# Reshaping a nanobody interface with an FeS cluster biogenesis protein

The starting design was a nanobody (VHH) modelled against an FeS cluster biogenesis domain-containing protein from Eubacteriales. It sat across a target helix, the neighbouring strands and a loop between two of those strands.

Target sequence: MKVTIDPSTVEILRTMMTEQGKDAIRIKHAGPGCGGISVAIIADEQRENDEVVEDQGIKIVADKSISFFFKNAVISHTNGIYGPILKLK

Starting nanobody: QVQLQESGGGLVQPGGSLRLSCAASGFTFSNYYMSWVRQAPGEGREWVSFISRRGGYIYYADSVKGRFTIARDNVKNTLYLLMDSLKSDDTAVYYCAKIDTLVDNPEDAYWGQGTQVTVSS

Predicted structure:
């Protein structure tokens, strides 16, 4: 697993962890998607079966059953109809 | 059951100010992101502002930056939008929305009946 964070997205992720009392950012499977899987990016605690990377002082986790999908991915954000949405590029 | 009740709209002259409120019930308010979204007659919905669960990060649409202020009171379960320097382009029905996850899927979004803001000379 190789995941980095777009610099403009770091503060969103850090605040998510602080406000929810969590120690990591999880890439979670959310269903089939164009060109691979669809994901949700959430604050969560690290679990035993996670693959873990760190970027810019933020721990990023994904279950080892899906971590192989993230070989050169970037966590970013864009504006949706309700405000910022998190994307994995 | 989830309820969001917007209030504080009205008729105001250009350059005027309004404070919108959104009273929340039926869910744990502090567990959700909140947004203001508006819809002018004959137009689609336009996102206005966003606030994180405890207010640690806040975003504004470019069209309202510097004029509008979003705030939340997690004790009173109330969301606010302070609108200053109002323009005719701000005329719309304003809705508050609750959001669980920062995704492009609106299915977990819920919003109320809205409050009318009319900016007219």
């Amino acid at each position: 697993m190789k995941v980095t964070i777009d610099p403009s997205t770091v503060e969103i992720l850090r605040t998510m962890m602080t406000e929810q009392g969590k120690d990591a950012i999880r890439i979670k499977h959310a269903g089939p998607g164009c060109g691979g899987i669809s994901v949700a990016i959430i604050a969560d605690e690290q679990r035993e079966n996670d693959e873990v990377v760190e970027d810019q002082g933020i721990k990023i986790v994904a279950d080892k059953s899906i971590s192989f999908f993230f070989k050169n991915a970037v966590i970013s954000h864009t504006n949706g109809i309700y405000g910022p949405i998190l994307k994995l590029k | 059951q989830v309820q969001l009740q917007e209030s504080g709209g009205g008729l105001v002259q250009p350059g005027g100010s309004l404070r919108l409120s959104c009273a929340a019930s039926g869910f744990t308010f502090s567990n959700y992101y909140m947004s203001w979204v508006r819809q002018a007659p004959g137009e689609g919905r336009e996102w206005v502002s966003f606030i994180s669960r405890r207010g640690g990060y806040i975003y504004y649409a470019d069209s309202v930056k510097g004029r509008f202020t979003i705030a939340r009171d997690n004790v009173k379960n109330t969301l606010y939008l302070l609108m200053d320097s109002l323009k005719s382009d701000d005329t719309a029905v304003y809705y508050c929305a609750k959001i669980d996850t920062l995704v492009d899927n609106p299915e977990d979004a819920y919003w109320g009946q809205g409050t009318q803001v009319t900016v007219s000379s």

Residues are numbered sequentially along each chain, without an antibody numbering scheme. All structures and binding outcomes were computed, not measured.

The nanobody's CDR2 gripped the helix, hydrogen bonding to target E19 through the S52 side chain and the backbone from R53 to G56. Nearby, binder Y33 hydrogen bonded to target Q20, and binder Y57 lay against target I12 and T15.

In the target loop, Y82 was surrounded by binder V37, W47, A97, I99, P106, A109 and W111, and its backbone hydrogen bonded to binder S35. Binder F50 and Y59 covered target P84, while L102 in CDR3 paired backbone to backbone with target L86.

## 1. Candidate G56T/A97W

The swaps G56T/A97W produced a large predicted loss against the starting design. Binder G56 had bonded to target E19 through its backbone, and binder A97 had touched target Y82. The candidate could not be placed reliably on the target. Threonine may have strained a turn suited to glycine, or tryptophan may have overfilled the space around target Y82. Neither swap was kept.

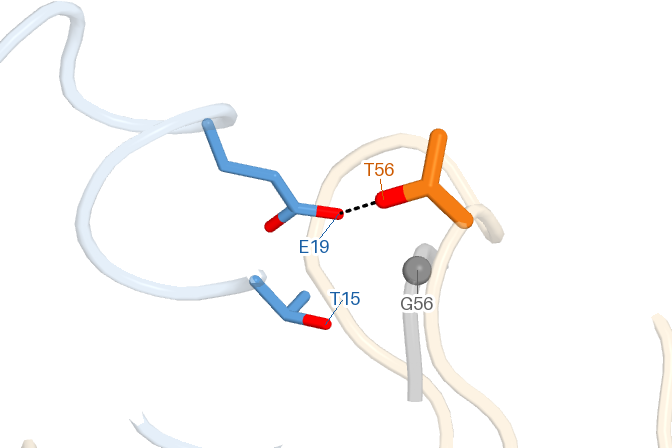
G56T is shown near target T15 and E19, with the old side chain in gray, the new one in orange and target residues in blue. Only one of the repeated predictions is pictured each time, with dashes for its possible hydrogen bonds; the description keeps to bonds found in a majority of the models.

## 2. Candidate Y59F/L102M

Y59F/L102M was predicted to strengthen binding. In CDR2, Y59 had rested on target P84, whereas F59 also reached target I12 and H77. In CDR3, M102 preserved the backbone bond to target L86 and the packing against I85 and L86, while adding target I12 and P84.

Removing a hydroxyl and introducing a longer, flexible side chain plausibly improved the fit to this largely nonpolar patch. Both swaps were carried forward in the best design so far.

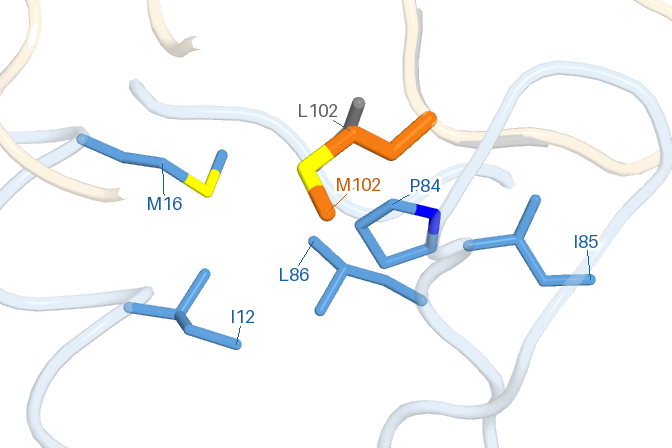
L102M is shown with target I12, M16, P84, I85 and L86.

## 3. Candidate V103T/A109P

The CDR3 swaps V103T/A109P gave a predicted gain. Binder V103 had only grazed target A40 and I85, but T103 settled against A40. Binder P109 touched target Y82 as alanine had, although binder P106 lost its contact there.

Threonine resembles valine in shape but is more polar, which may suit an interface edge, and proline may have stiffened the loop. Their contributions could not be separated, and both were kept.

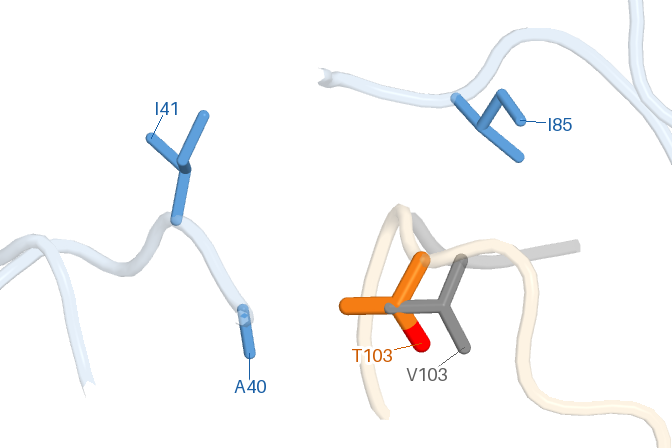
V103T is shown beside target A40, I41 and I85.

## 4. Candidate R54Y/F59Y

R54Y/F59Y, both in CDR2, was predicted to weaken binding. Binder Y54 retained its backbone bond and packing with target E19, but lacked the bond that arginine made to the E19 backbone in the best design so far. Binder Y59 touched the same residues as F59.

Elsewhere, binder G55 gained a backbone bond to target E19, while binder W47 and Y57 lost contact with target P84 and M16, respectively. Looser packing may have contributed, and the pair was discarded.

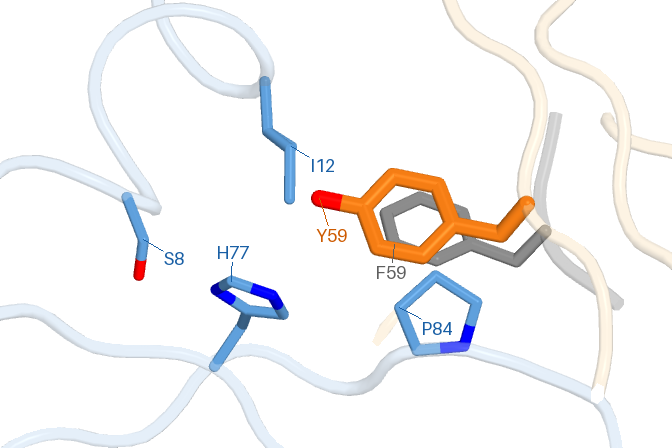
F59Y is shown with target S8, I12, H77 and P84.

## 5. Candidate F59Y

On its own, F59Y brought a predicted loss. Binder Y59 held on to target P84 but gave up I12 and H77, and framework residue W47 again parted from target P84. Because the two side chains differ only by a hydroxyl, this suggested that a polar tip was less welcome near target I12. F59 stayed.

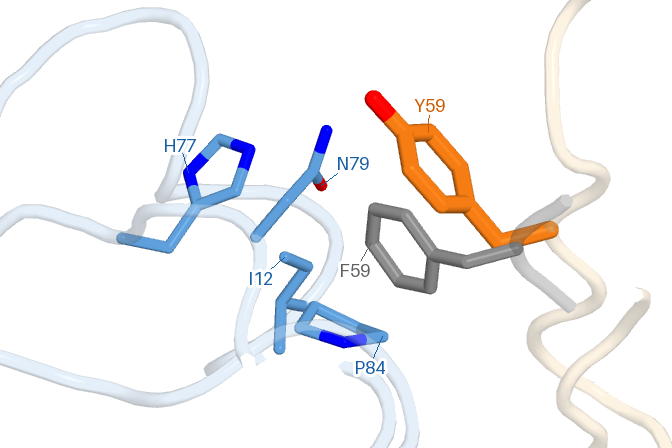
F59Y is shown among target I12, H77, N79 and P84.

## 6. Candidate S35N/R53G

S35N/R53G led to a large predicted loss. S35 in CDR1 had bonded to the backbone of target Y82, while R53 in CDR2 had bonded to target E19 and leaned on Q20. No dependable binding arrangement emerged. Asparagine might have been too long for the serine's bond, and glycine might have loosened CDR2, so either swap could have been responsible. Both were dropped.

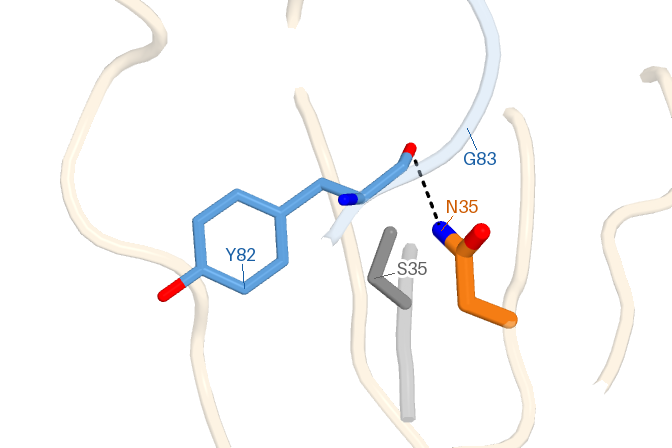
S35N is shown next to target Y82 and G83.

## 7. Candidate Y33V/F50Y

Y33V/F50Y was predicted to weaken binding greatly and was set aside. Binder Y33 had bonded to target Q20 and binder F50 had covered target P84, but the candidate's position was too uncertain to assign new contacts. Valine cannot make a side-chain hydrogen bond, and tyrosine at position 50 may have pushed a hydroxyl into nonpolar surroundings.

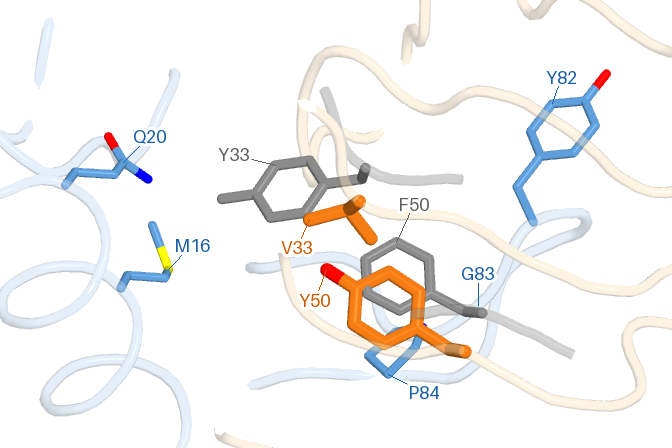
Y33V and F50Y are shown with target M16, Q20, Y82, G83 and P84.

## 8. Candidate R54K/M102L

A predicted loss followed R54K/M102L. Binder K54 reproduced arginine's interactions with target E19. Binder L102 kept the backbone bond and packing with target L86, but missed target P84, which methionine reached.

Binder V37 gained contact with target Y82, while binder W47 and Y57 lost target P84 and M16, respectively. The pattern hinted that methionine's reach mattered, although the lysine could not be excluded as a cause. R54 and M102 remained.

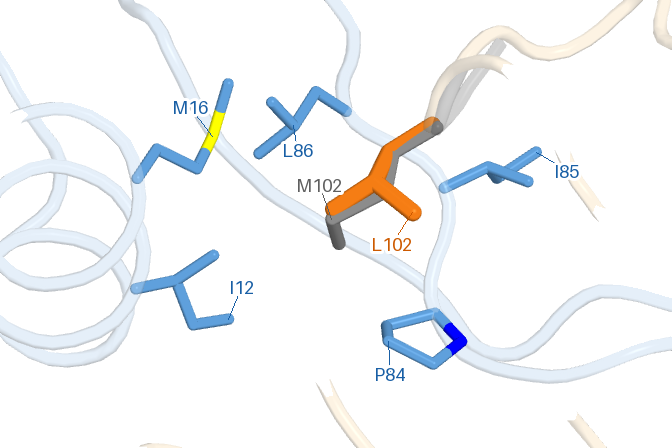
M102L is shown against target I12, M16, P84, I85 and L86.

## 9. Candidate F50L/R53K

The CDR2 swaps F50L/R53K gave a large predicted loss. Binder F50 had lain on target P84, and binder R53 had engaged target E19 and Q20, but the new complex could not be modelled with confidence. The swaps preserved nonpolar character and positive charge, so shape may have mattered, perhaps the flat ring against the target's proline. Neither was adopted.

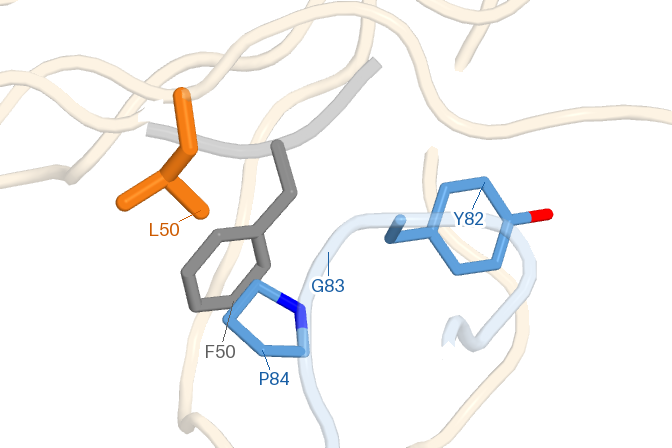
F50L is shown near target Y82, G83 and P84.

## 10. Candidate Y57F

Y57F, in CDR2, yielded a predicted gain. Binder F57 lay against target I12, T15 and M16, just as tyrosine had in the best design so far, so the contacts did not explain the improvement. One possibility was that a ring without a hydroxyl cost less to remove from water. F57 was carried forward alongside F59, M102, T103 and P109.

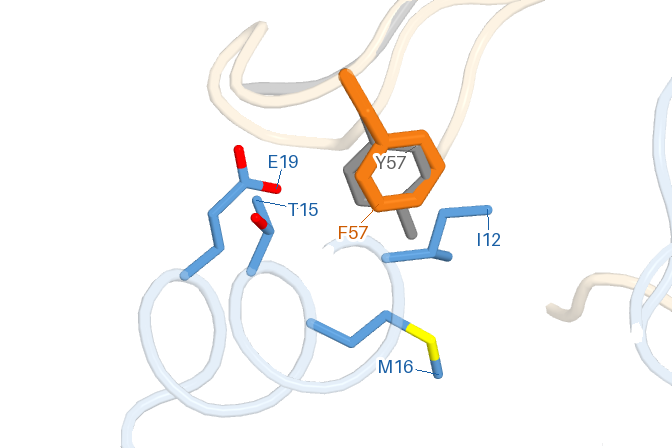
Y57F is shown beside target I12, T15, M16 and E19.

## 11. Candidate Y33R/S35G

In CDR1, Y33R/S35G was predicted to weaken binding sharply. The swaps removed the side chains that had bonded to target Q20 and the backbone of target Y82, and no trustworthy placement was found. Arginine can donate hydrogen bonds, but its charge and flexibility may have made it a poor substitute for tyrosine, while glycine offers no hydroxyl. The candidate was rejected.

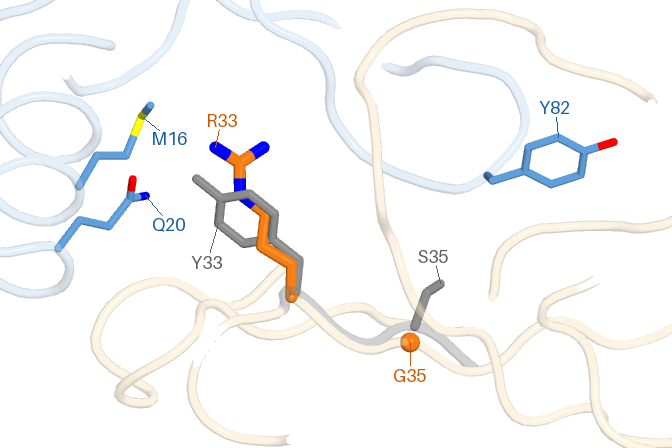
Y33R/S35G is laid onto the earlier design's pose, with target M16, Q20 and Y82.

## 12. Candidate M102G

M102G caused a large predicted loss. Binder M102 had spanned target I12, P84, I85 and L86, and without it the nanobody's position became uncertain. Glycine could in principle still form the backbone bond to target L86, so the loss probably reflected missing side-chain packing, a more mobile CDR3, or both. Methionine was retained.

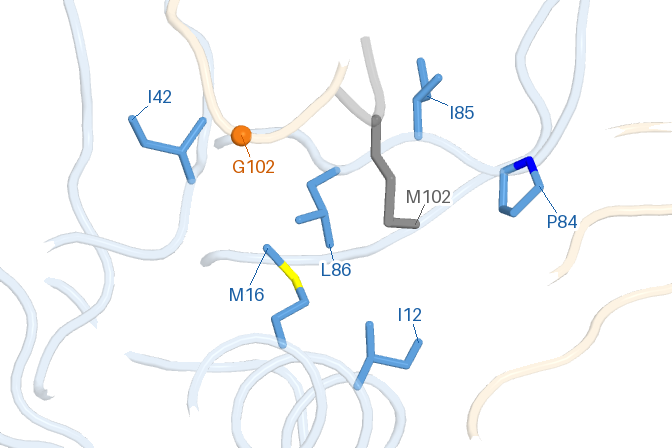
M102G is overlaid on the earlier design's pose, with target I12, M16, I42, P84, I85 and L86.

## 13. Candidate R53W/F59Y

R53W/F59Y left predicted binding essentially unchanged. Binder W53 maintained the backbone bond to target E19 and the contact with Q20, and added packing against E19. Binder Y59 touched target I12 and P84 but lost H77.

Since F59Y alone had been unfavorable, tryptophan may have offset its cost. That remained an inference, because R53W was not tried alone and the design had since acquired F57. The best design so far stayed as it was.

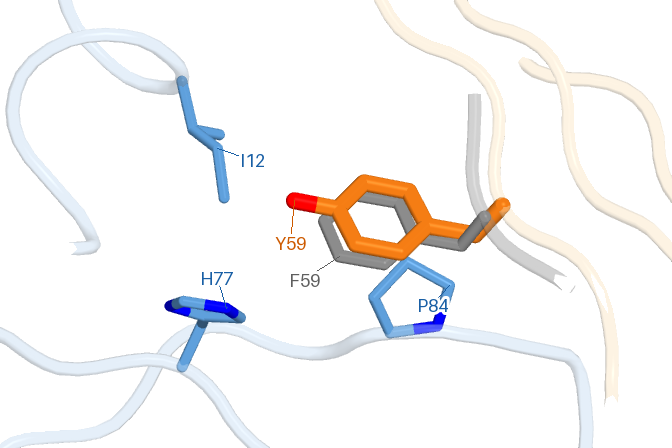
F59Y is shown with target I12, H77 and P84.

## 14. Candidate Y33H/T103Y

Y33H/T103Y resulted in a large predicted loss. Binder Y33 had bonded to target Q20 and binder T103 had rested on target A40, but the prediction gave no reliable view of their replacements. Histidine may have been too short to reach the glutamine, or tyrosine too bulky for the threonine's site. Neither swap went forward.

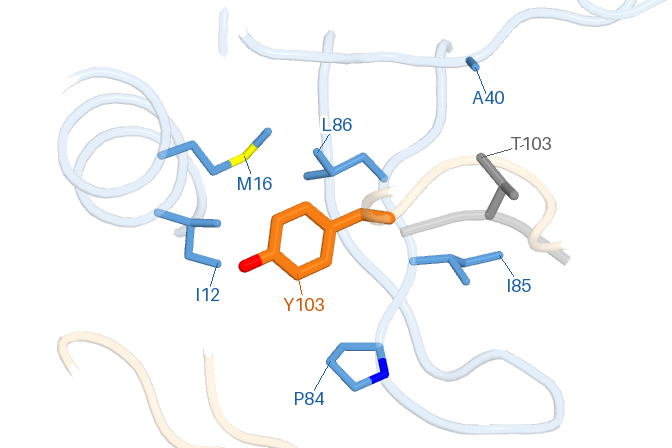
T103Y is placed on the earlier design's pose, with target I12, M16, A40, P84, I85 and L86.

## 15. Candidate G55K/F59M

The CDR2 pair G55K/F59M was predicted to weaken binding substantially. Binder K55, like glycine, only brushed target E19. Binder M59 kept target P84 but lost I12 and H77.

The changes spread across the interface. Binder F57 lost target M16, binder T103 lost target A40, and binder M102 exchanged target I85 for M16. A new salt bridge from binder D104 to target K87 was evidently not enough to compensate. The missing ring or a strained turn could have shifted the fit, and both swaps were discarded.

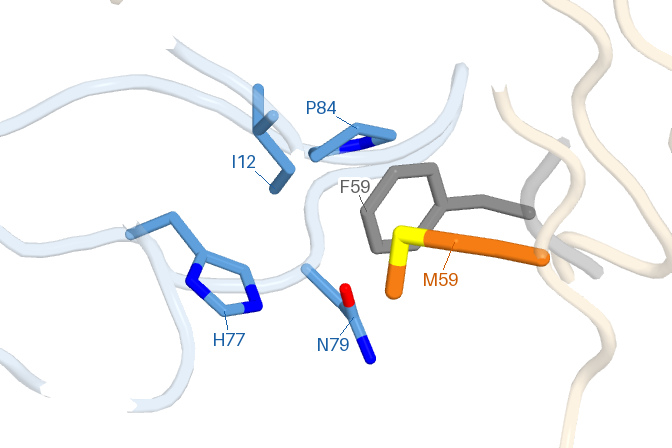
F59M is shown among target I12, H77, N79 and P84.

## 16. Candidate S35G

S35G alone produced a large predicted loss. It removed the binder hydroxyl that had bonded to the backbone of target Y82, and left no convincing model of the complex. This swap could therefore have accounted for the result of candidate 11. Together with the candidate containing S35N, it suggested that the site needed a small, precisely placed hydrogen-bonding group. S35 stayed.

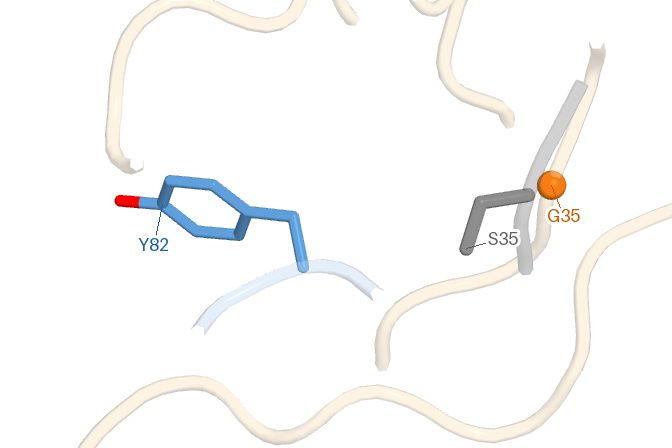
S35G is laid onto the earlier design's pose beside target Y82.

## 17. Candidate S52K

S52K, in CDR2, was predicted to weaken binding severely. Binder S52 had hydrogen bonded to target E19, and the lysine candidate had no well-defined placement. Although lysine can pair with glutamate, its long chain probably could not fit where the CDR2 backbone already wrapped around that residue. Serine was kept.

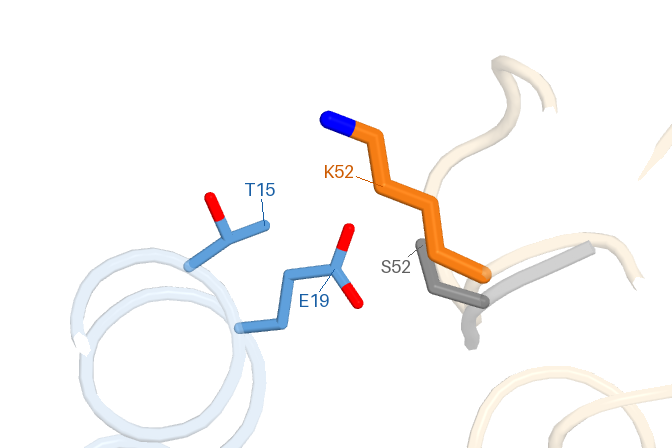
S52K is overlaid on the earlier design's pose near target T15 and E19.

## The resulting design

Candidate 10 was the best overall, with a large predicted gain over the start and a confidently modelled interface. It carried Y57F/Y59F/L102M/V103T/A109P.

Final nanobody: QVQLQESGGGLVQPGGSLRLSCAASGFTFSNYYMSWVRQAPGEGREWVSFISRRGGFIFYADSVKGRFTIARDNVKNTLYLLMDSLKSDDTAVYYCAKIDTMTDNPEDPYWGQGTQVTVSS

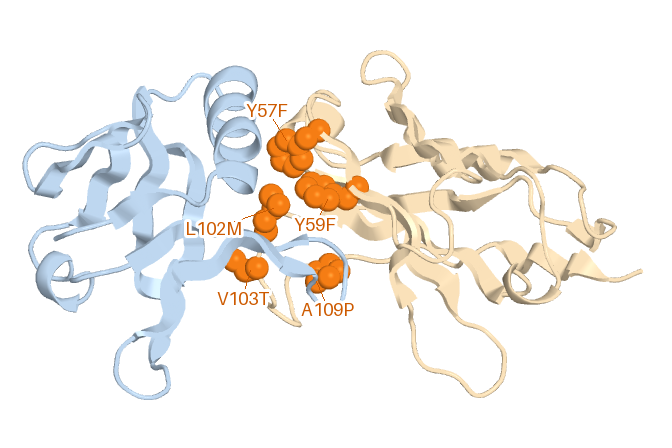
The whole final complex is shown with the target in pale blue, the binder in pale orange and the side chains that differ from the start as orange spheres.

## What this target wants from a binder

The predictions favored small polar side chains at the hydrogen-bonding sites: binder S35 for the backbone of target Y82, and binder S52, supported by the CDR2 backbone, for target E19. Binder Y33 at target Q20 and binder F50 at target P84 also appeared worth preserving, although they were changed only in paired swaps.

Around these anchors, the predictions favored nonpolar packing. Phenylalanine suited binder position 57 against the target helix and position 59 between target I12, H77 and P84, while methionine at 102 bridged helix and strand. Binder T103 and P109 were favored as a pair, with P109 joining framework W47 and W111 around target Y82.

The predictions argued most directly against glycine at binder positions 35 and 102, lysine at 52 and, less strongly, a ring hydroxyl at 57 or 59. Paired swaps also gave reason for caution about enlarging binder G55, G56, A97 or T103. The best modelled binding came from keeping the compact polar anchors and refining the packing around them.